The target is a three-helix bundle dimerization domain-containing protein from Microbacterium.

Target sequence: MSERNDEANTAAMLDRIATRFPDVPRESIEHIAHEEHERLSGGRIQDYVPVLVEKETVERLRTGAIPVQTPIPEES

Starting minibinder sequence: SNEENSPDTTPVMRQMAREARMRVMREARQGSIAEVEEIIRDVENFIRAPRGPVRSLEINLRMLKRLLARKRRAAQ

Computed backbone of the complex, before any changes:
Amino acid sequence: MSERNDEANTAAMLDRIATRFPDVPRESIEHIAHEEHERLSGGRIQDYVPVLVEKETVERLRTGAIPVQTPIPEES
Amino acid sequence: SNEENSPDTTPVMRQMAREARMRVMREARQGSIAEVEEIIRDVENFIRAPRGPVRSLEINLRMLKRLLARKRRAAQ
């Protein structure tokens, strides 16, 4: 029951972000949002996590951070 | 007015943050001193996140610190 509401809320969040960044692949938006969720959901309080995930994901996309790009190859 | 003029913060995000604050305070009022201390730590960690909704988190932190002080006095 509540799991379906969480999925709908996540889908709505991703749709809002995709609307603001139409040139970004949906998979990139999902990847960034997942990273922020993992970073932000480590504590007791989960109530702020959805709004912070959306805000941080938007900020990373607005500043041009591209998390799915391959990092610099290992040099050693 | 001008309190949350971040370009990354929308009316939806501001409402989500207000609702998160209300839920956190409801839990904190029912909690022990140790639980409120844990909640304060979580809120402080969210404030340190680069782009969190700073105003709502700062208000919540002040409310939680006042609540903690009241619980400590009642326990003496």

All structures and binding outcomes here are computational estimates, and none has been measured.

Q: In the first round, which way does predicted affinity move with the binder replacements Ala17→Phe + Phe46→Tyr?

A: Sharply upward. This variant becomes the template, the best design so far, on which the next round builds. In binder helix 1, Ala17 only grazes the target's Tyr48 and Val51, whereas Phe17 packs against both and reaches Leu52 and Lys55. In helix 2, Tyr46 keeps the old ring's contacts with target Leu40, Ile45, Tyr48, Val49 and Leu52, adding a hydrogen bond to the Ile45 backbone. Fuller coverage of this hydrophobic patch probably helps, though the round cannot divide the credit.

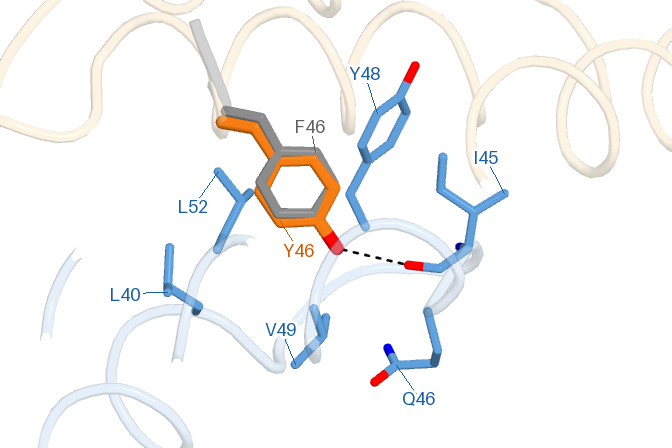
Phe46→Tyr beside target Leu40, Ile45, Tyr48, Val49 and Leu52, with the old side chain gray, the new one orange and target residues blue. Each close-up shows one of several predicted models, with close polar atoms joined by dashes; some don't hold up in repeat predictions, and the text doesn't count them.

Q: Is Ser6→Asp + Asn60→Gln a predicted upgrade over the template?

A: Yes, it is an upgrade, and both replacements are kept. Ser6, in the binder's opening loop, has no stable contact, while the negatively charged Asp6 forms a salt bridge with target Lys55. In helix 3, Gln60 packs against and hydrogen-bonds to target Tyr48 just as Asn60 does. The new charge pair is the more visible explanation, but it is not tested alone.

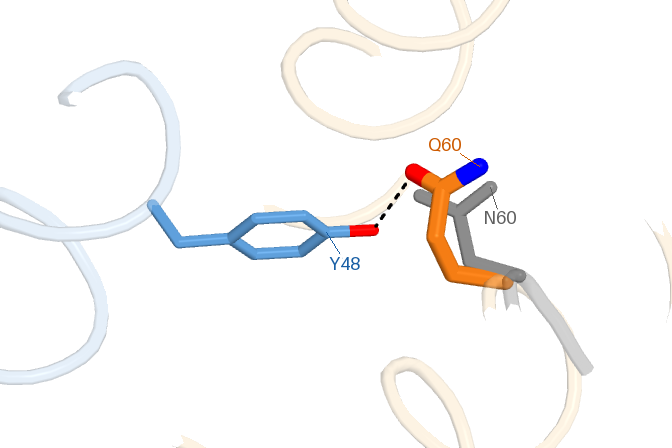
Asn60→Gln beside target Tyr48.

Q: Would Asp8→Glu + Ala49→Tyr be preferred over the template for engaging the target?

A: No; neither is predicted to bind better, so the template stays. The longer Glu8 keeps the loop's salt bridge to target Arg62, adds one to Arg20 and no longer sits near Glu59. In helix 2, Ala49's backbone hydrogen bond to target Arg39 gives way to Tyr49 packing on Arg39, Leu40 and Glu56 and hydrogen-bonding to Glu36. These extra contacts bring no net benefit.

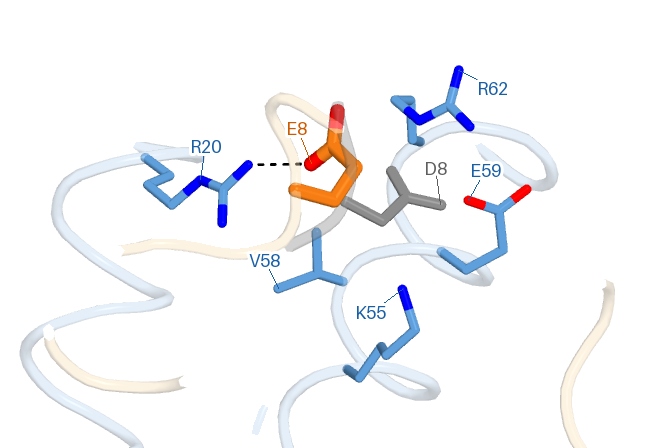
Asp8→Glu with target Arg20, Val58, Glu59 and Arg62.

Q: Characterise the predicted effect of Pro50→Tyr + Leu57→Arg on binding.

A: Unfavourable: binding suffers, and the pair is dropped. Tyr50 packs on target Leu52, Lys55 and Glu56 and hydrogen-bonds to Lys55, where the loop proline makes little contact. In helix 3, however, Arg57 retains only Tyr48 of the target residues that Leu57 covers, losing Leu52. Binder Gln60 also stops packing on Tyr48. A charge may be a poor substitute for leucine on this nonpolar surface, although the bulky tyrosine could contribute.

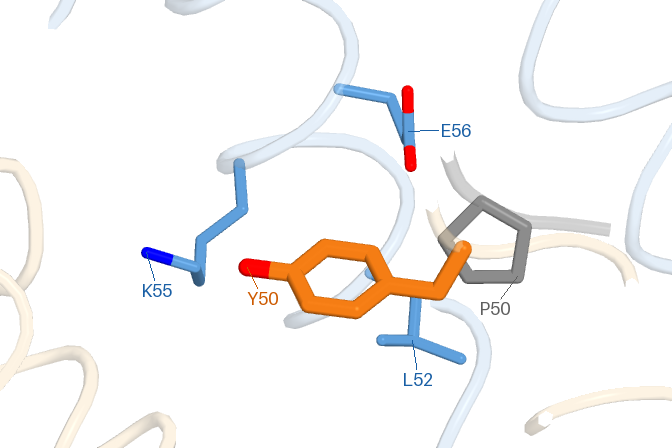
Pro50→Tyr with target Leu52, Lys55 and Glu56.

Q: Where does predicted affinity go with Val12→Glu + Ala20→Ser?

A: Steeply downward, so the template stands. Both positions lie in helix 1. Val12 rests against target Arg16, but Glu12 finds no lasting partner despite its complementary charge. Ser20 keeps alanine's packing on target Asp47 and Tyr48 and adds a hydrogen bond to the Asp47 backbone. Lost valine packing, or the cost of stripping water from a hydroxyl in a snug site, could outweigh that bond.

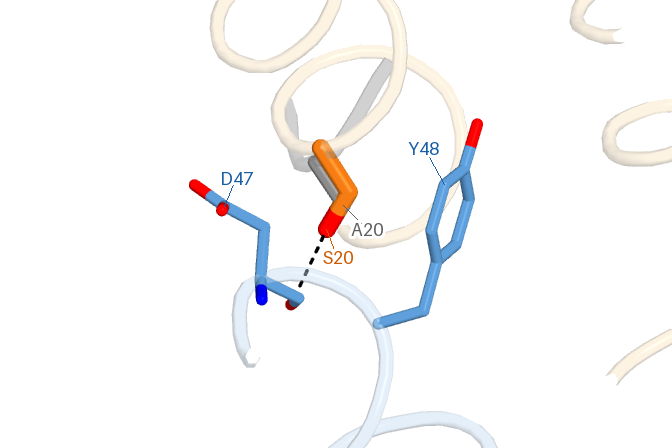
Ala20→Ser beside target Asp47 and Tyr48.

Q: Does Glu38→Tyr + Asp42→Thr count as a predicted upgrade?

A: No, it is a large downgrade and is discarded. In helix 2, Tyr38 still packs on target Arg44 but cannot supply glutamate's salt bridge. Asp42 hydrogen-bonds to the backbone of target Arg44 and Ile45, whereas Thr42 merely leans on Ile45. Binder Tyr46 also loses its packing on Ile45 and Val49. A carboxylate is well suited to exposed backbone NH groups, so the pair probably loosens the hold on this target loop.

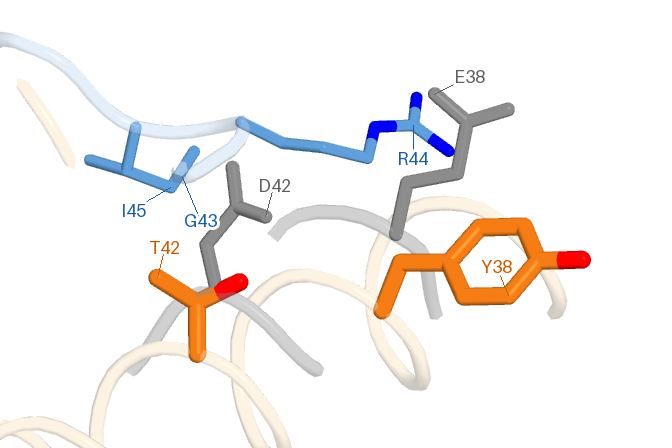
Glu38→Tyr + Asp42→Thr with target Gly43, Arg44 and Ile45.

Q: Would the predictions choose Phe17→Ala + Arg51→Lys over the template?

A: No, the template is expected to bind far better and is retained. Alanine gives up the ring's packing on target Tyr48, Val51, Leu52 and Lys55. In the loop after binder helix 2, Lys51 forms a salt bridge with target Glu59 in place of arginine's with Glu56. Since that replacement preserves the charge, the missing ring is the likelier cause.

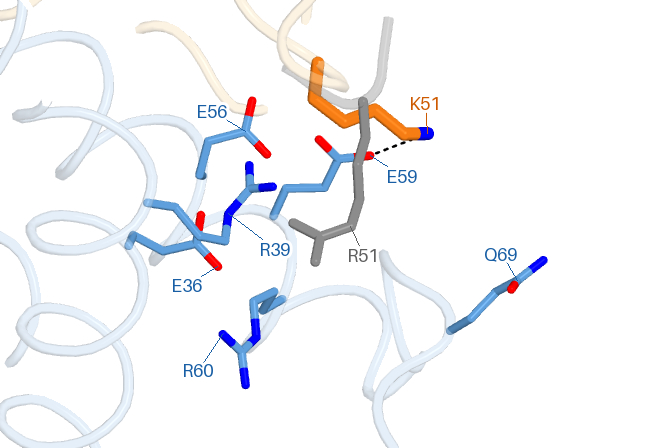
Arg51→Lys with target Glu56, Glu59 and Arg60.

Q: How would you describe the modelled effect of Ala49→Arg?

A: Neutral: binding is essentially unaltered, and Ala49 stays. Arg49 packs on target Leu40 and Glu56 and forms a salt bridge with Glu56. It also loses the backbone hydrogen bond to target Arg39 and brings a positive charge near that residue. Attraction and repulsion may cancel on this mixed-charge surface.

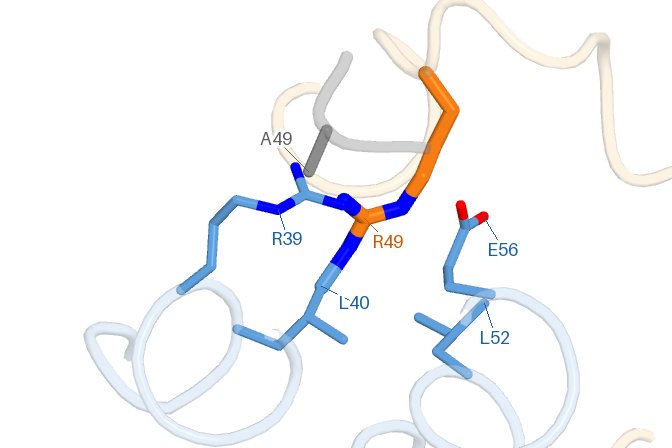
Ala49→Arg with target Arg39, Leu40, Leu52 and Glu56.

Q: In which direction does Glu38→Tyr + Tyr46→Ser move computed affinity?

A: Downward, and neither replacement is kept. Tyr38 trades the salt bridge to target Arg44 for a hydrogen bond. Ser46 is too small to span the target's Leu40, Ile45, Tyr48, Val49 and Leu52, and only brushes Ile45. Binder Val24 and Ile39 lose their packing on Ile45 too. Emptying this hydrophobic site is a plausible cause, but Tyr38 has now appeared in two losing pairs and may share the blame.

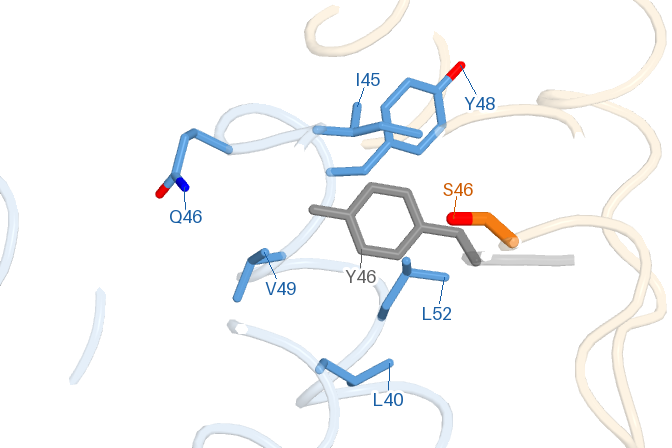
Tyr46→Ser with target Leu40, Ile45, Tyr48, Val49 and Leu52.

Q: Is Pro50→Ser an upgrade in the model?

A: Yes, and Ser50 joins the template. Like proline, it makes only glancing contact with target Leu52 and Glu56, so its own contacts do not explain the gain. Its binder neighbour Arg51 now packs on Glu56, which suggests that removing proline's backbone constraint lets the loop settle more comfortably.

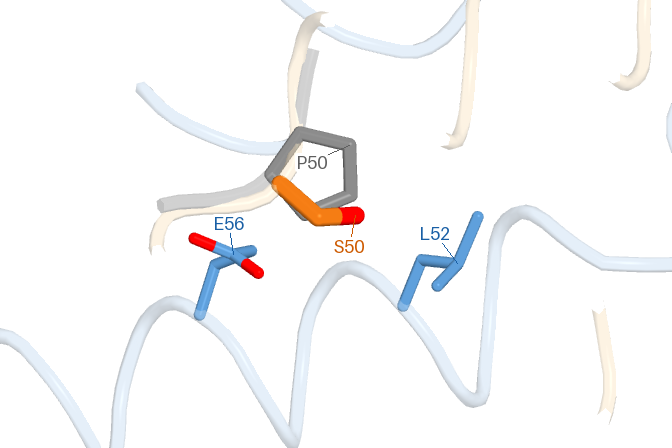
Pro50→Ser near target Leu52 and Glu56.

Q: Would Met13→Gly + Ala20→Arg be the preferred variant for engaging the target?

A: No, the template is predicted to bind much better and remains. Gly13 surrenders all of methionine's packing on target Val51, Glu54 and Lys55, and glycine tends to destabilise helices. Arg20 adds contact with target Val51 and a hydrogen bond to the Asp47 backbone, but no salt bridge. Binder Asp8 also lets go of target Val58 and Arg62. Either replacement could be unsettling helix 1.

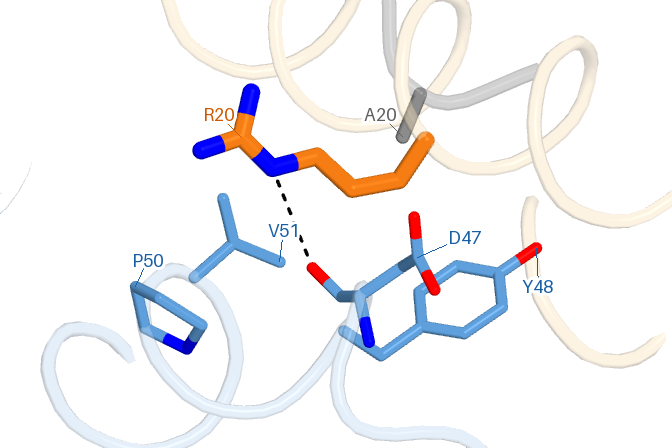
Ala20→Arg with target Asp47, Tyr48, Pro50 and Val51.

Q: Characterise the computed effect of Tyr46→Phe + Gln60→Asn.

A: Neutral, so the template keeps Tyr46 and Gln60. Phe46 covers the same hydrophobic target residues without the hydrogen bond to the Ile45 backbone, and Asn60 still hydrogen-bonds to target Tyr48. The ring at 46 and the amide at 60 seem to matter more than the hydroxyl or the chain length. Because this round restores two starting residues at no clear cost, it points indirectly to Phe17 and Asp6 as the sources of the early gains.

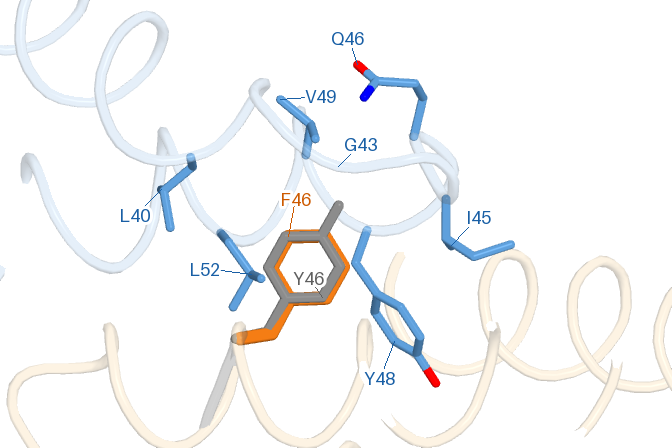
Tyr46→Phe with target Leu40, Ile45, Tyr48, Val49 and Leu52.

Q: Which way does expected affinity shift with Val43→Tyr + Arg51→Glu?

A: Far downward, and the pair is rejected. In helix 2, Val43 hardly reaches target Ile45, while Tyr43 packs on and hydrogen-bonds to Tyr48. Binder Gln60 loses its own bond to Tyr48, and Leu57 comes off target Leu52. Glu51 forfeits arginine's salt bridges to target Glu36 and Glu56 and sits near the like-charged Glu59. Crowding around Tyr48 and charge repulsion are both credible causes.

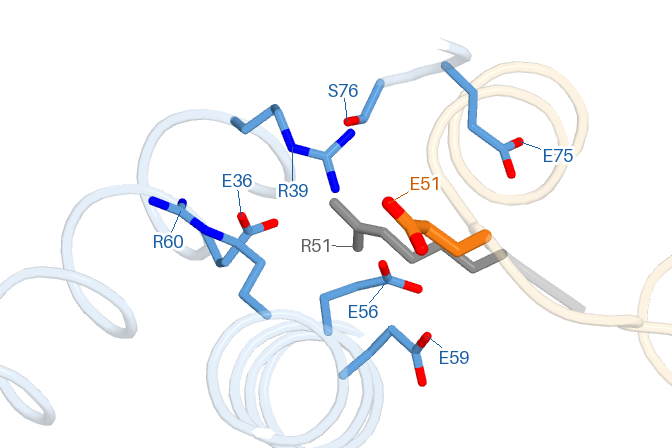
Arg51→Glu with target Glu36, Arg39, Glu56, Glu59 and Arg60.

Q: Is Pro7→Glu + Arg51→His predicted to be an upgrade?

A: No, it is a sideways move and is not adopted. In the opening loop, Glu7 gains a backbone hydrogen bond to target Arg20, which proline scarcely contacts. His51 loses the salt bridges but keeps the backbone hydrogen bond to target Glu56 and adds one to Lys55. It also avoids placing a positive charge near target Arg39 and Arg60, which may offset the loss.

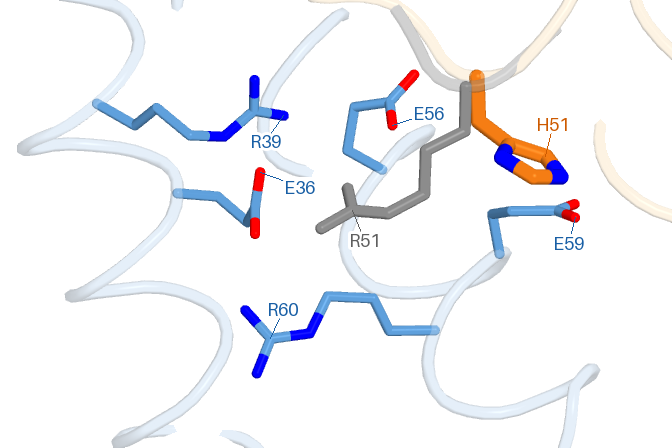
Arg51→His with target Glu36, Arg39, Glu56, Glu59 and Arg60.

Q: Would Glu27→Leu be favoured over the template for binding?

A: No; neither has a predicted advantage, and Glu27 stays. The replacement removes a helix 1 negative charge from near target Asp47, but leucine only skims Ile45. The position appears too peripheral for either effect to count for much.

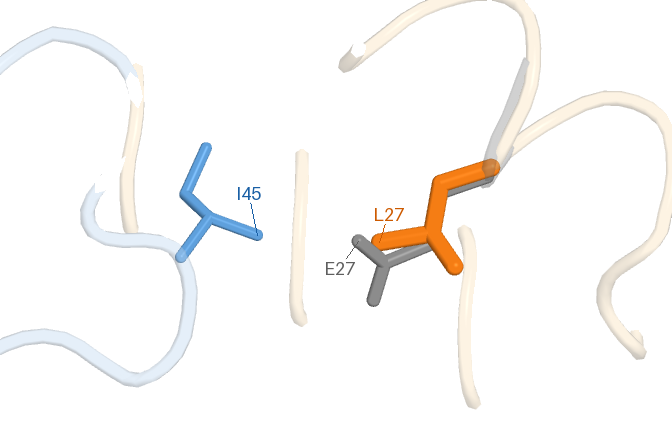
Glu27→Leu near target Ile45.

Q: What is the predicted effect of Phe17→Met + Ala20→Glu?

A: Strongly unfavourable, so the template holds. Met17 keeps only target Val51, losing Tyr48, Leu52 and Lys55. A flexible chain seems unable to cover what the flat ring does. Glu20 still packs on target Asp47 and Tyr48 but sets one acid beside another. Every replacement of Ala20 has accompanied a large loss, though always alongside another suspect.

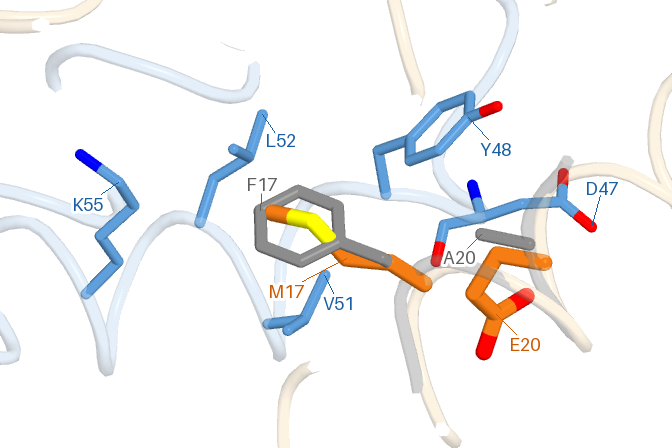
Phe17→Met + Ala20→Glu with target Asp47, Tyr48, Val51, Leu52 and Lys55.

Q: Does modelled affinity rise, fall or stay put with Asp42→Phe + Ala49→Glu?

A: It falls a long way, and the pair is set aside. Phe42 packs on target Ile45, Tyr48 and Leu52 but cannot hydrogen-bond to the Arg44 and Ile45 backbone, and binder Tyr46 loses contact with Tyr48. Glu49 gains a salt bridge to target Arg39. Since position 49 has tolerated other replacements, losing Asp42 is the stronger suspect.

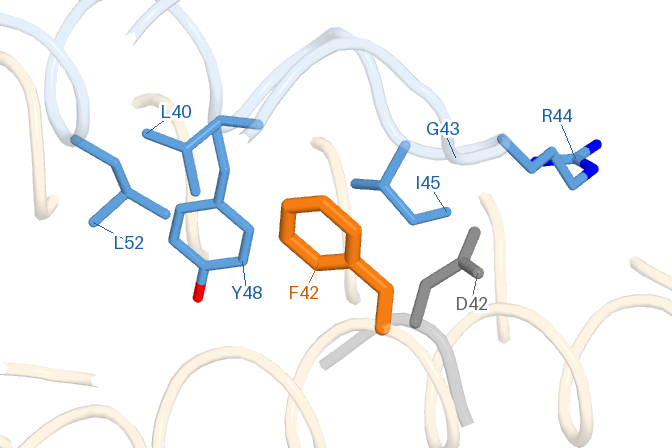
Asp42→Phe with target Gly43, Arg44, Ile45, Tyr48 and Leu52.

Q: Is Arg21→Lys a computed upgrade over the template?

A: No, it is a sideways move, and Arg21 remains. Both side chains are positive, and both barely reach target Tyr48 from helix 1, so little changes at the interface.

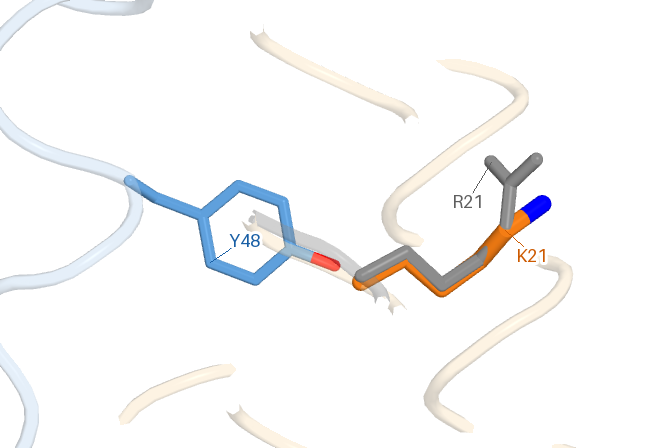
Arg21→Lys near target Tyr48.

Q: Would Glu27→His + Arg51→His be preferred for engaging the target?

A: No; they are predicted to bind about equally, and the template is unchanged. His27 removes the like charge near target Asp47 but makes no consistent contact. His51 hydrogen-bonds to target Glu56, including through its own backbone. Arginine's salt bridges again look dispensable when a polar, largely uncharged residue takes its place.

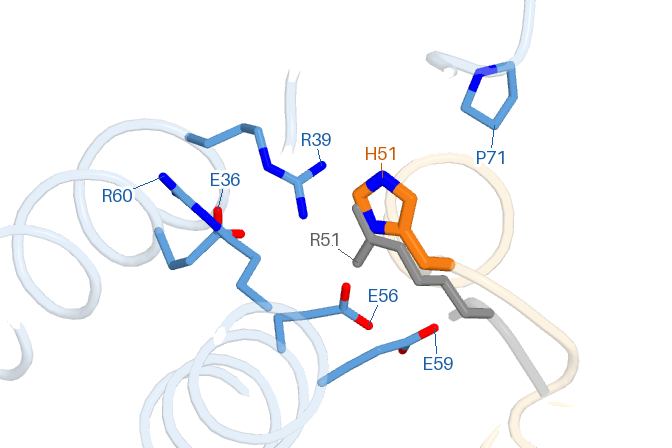
Arg51→His with target Glu36, Arg39, Glu56, Glu59 and Arg60.

The best design overall carries Ser6→Asp + Ala17→Phe + Phe46→Tyr + Pro50→Ser + Asn60→Gln. It is predicted to bind far better than the starting design, with a confidently modelled interface.

Final sequence: SNEENDPDTTPVMRQMFREARMRVMREARQGSIAEVEEIIRDVENYIRASRGPVRSLEIQLRMLKRLLARKRRAAQ

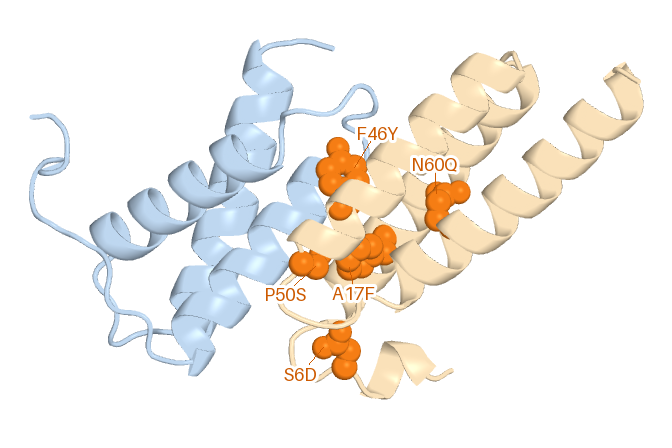
The final complex, with the target pale blue, the binder pale orange and side chains that differ from the start as orange spheres.

The predictions favour a binder that covers the target's hydrophobic patch of Leu40, Ile45, Tyr48, Val49, Val51 and Leu52. That means phenylalanine at binder position 17 and tyrosine or phenylalanine at 46, supported by nonpolar Val12, Met13 and Leu57 and a small Ala20. Around the patch, they favour Asp42 against the backbone of target Arg44 and Ile45, Glu38 beside Arg44, an amide at 60 for Tyr48 and an acid at 8 for Arg62. Serine is preferred to proline at 50, and arginine or histidine serves at 51. Asp6 may help, although its salt bridge does not persist in the final model. Binder positions 21, 27 and 49 offer little gain from the residues tried.

The changes to avoid, all inferred from paired replacements, are removing the rings at 17 or 46, giving up Asp42, putting polar or bulky residues at 20, crowding target Tyr48 from position 43 and placing an acid at 51. New contacts at the edge rarely appear to make up for disturbing the central packing or the hold on the target's loop.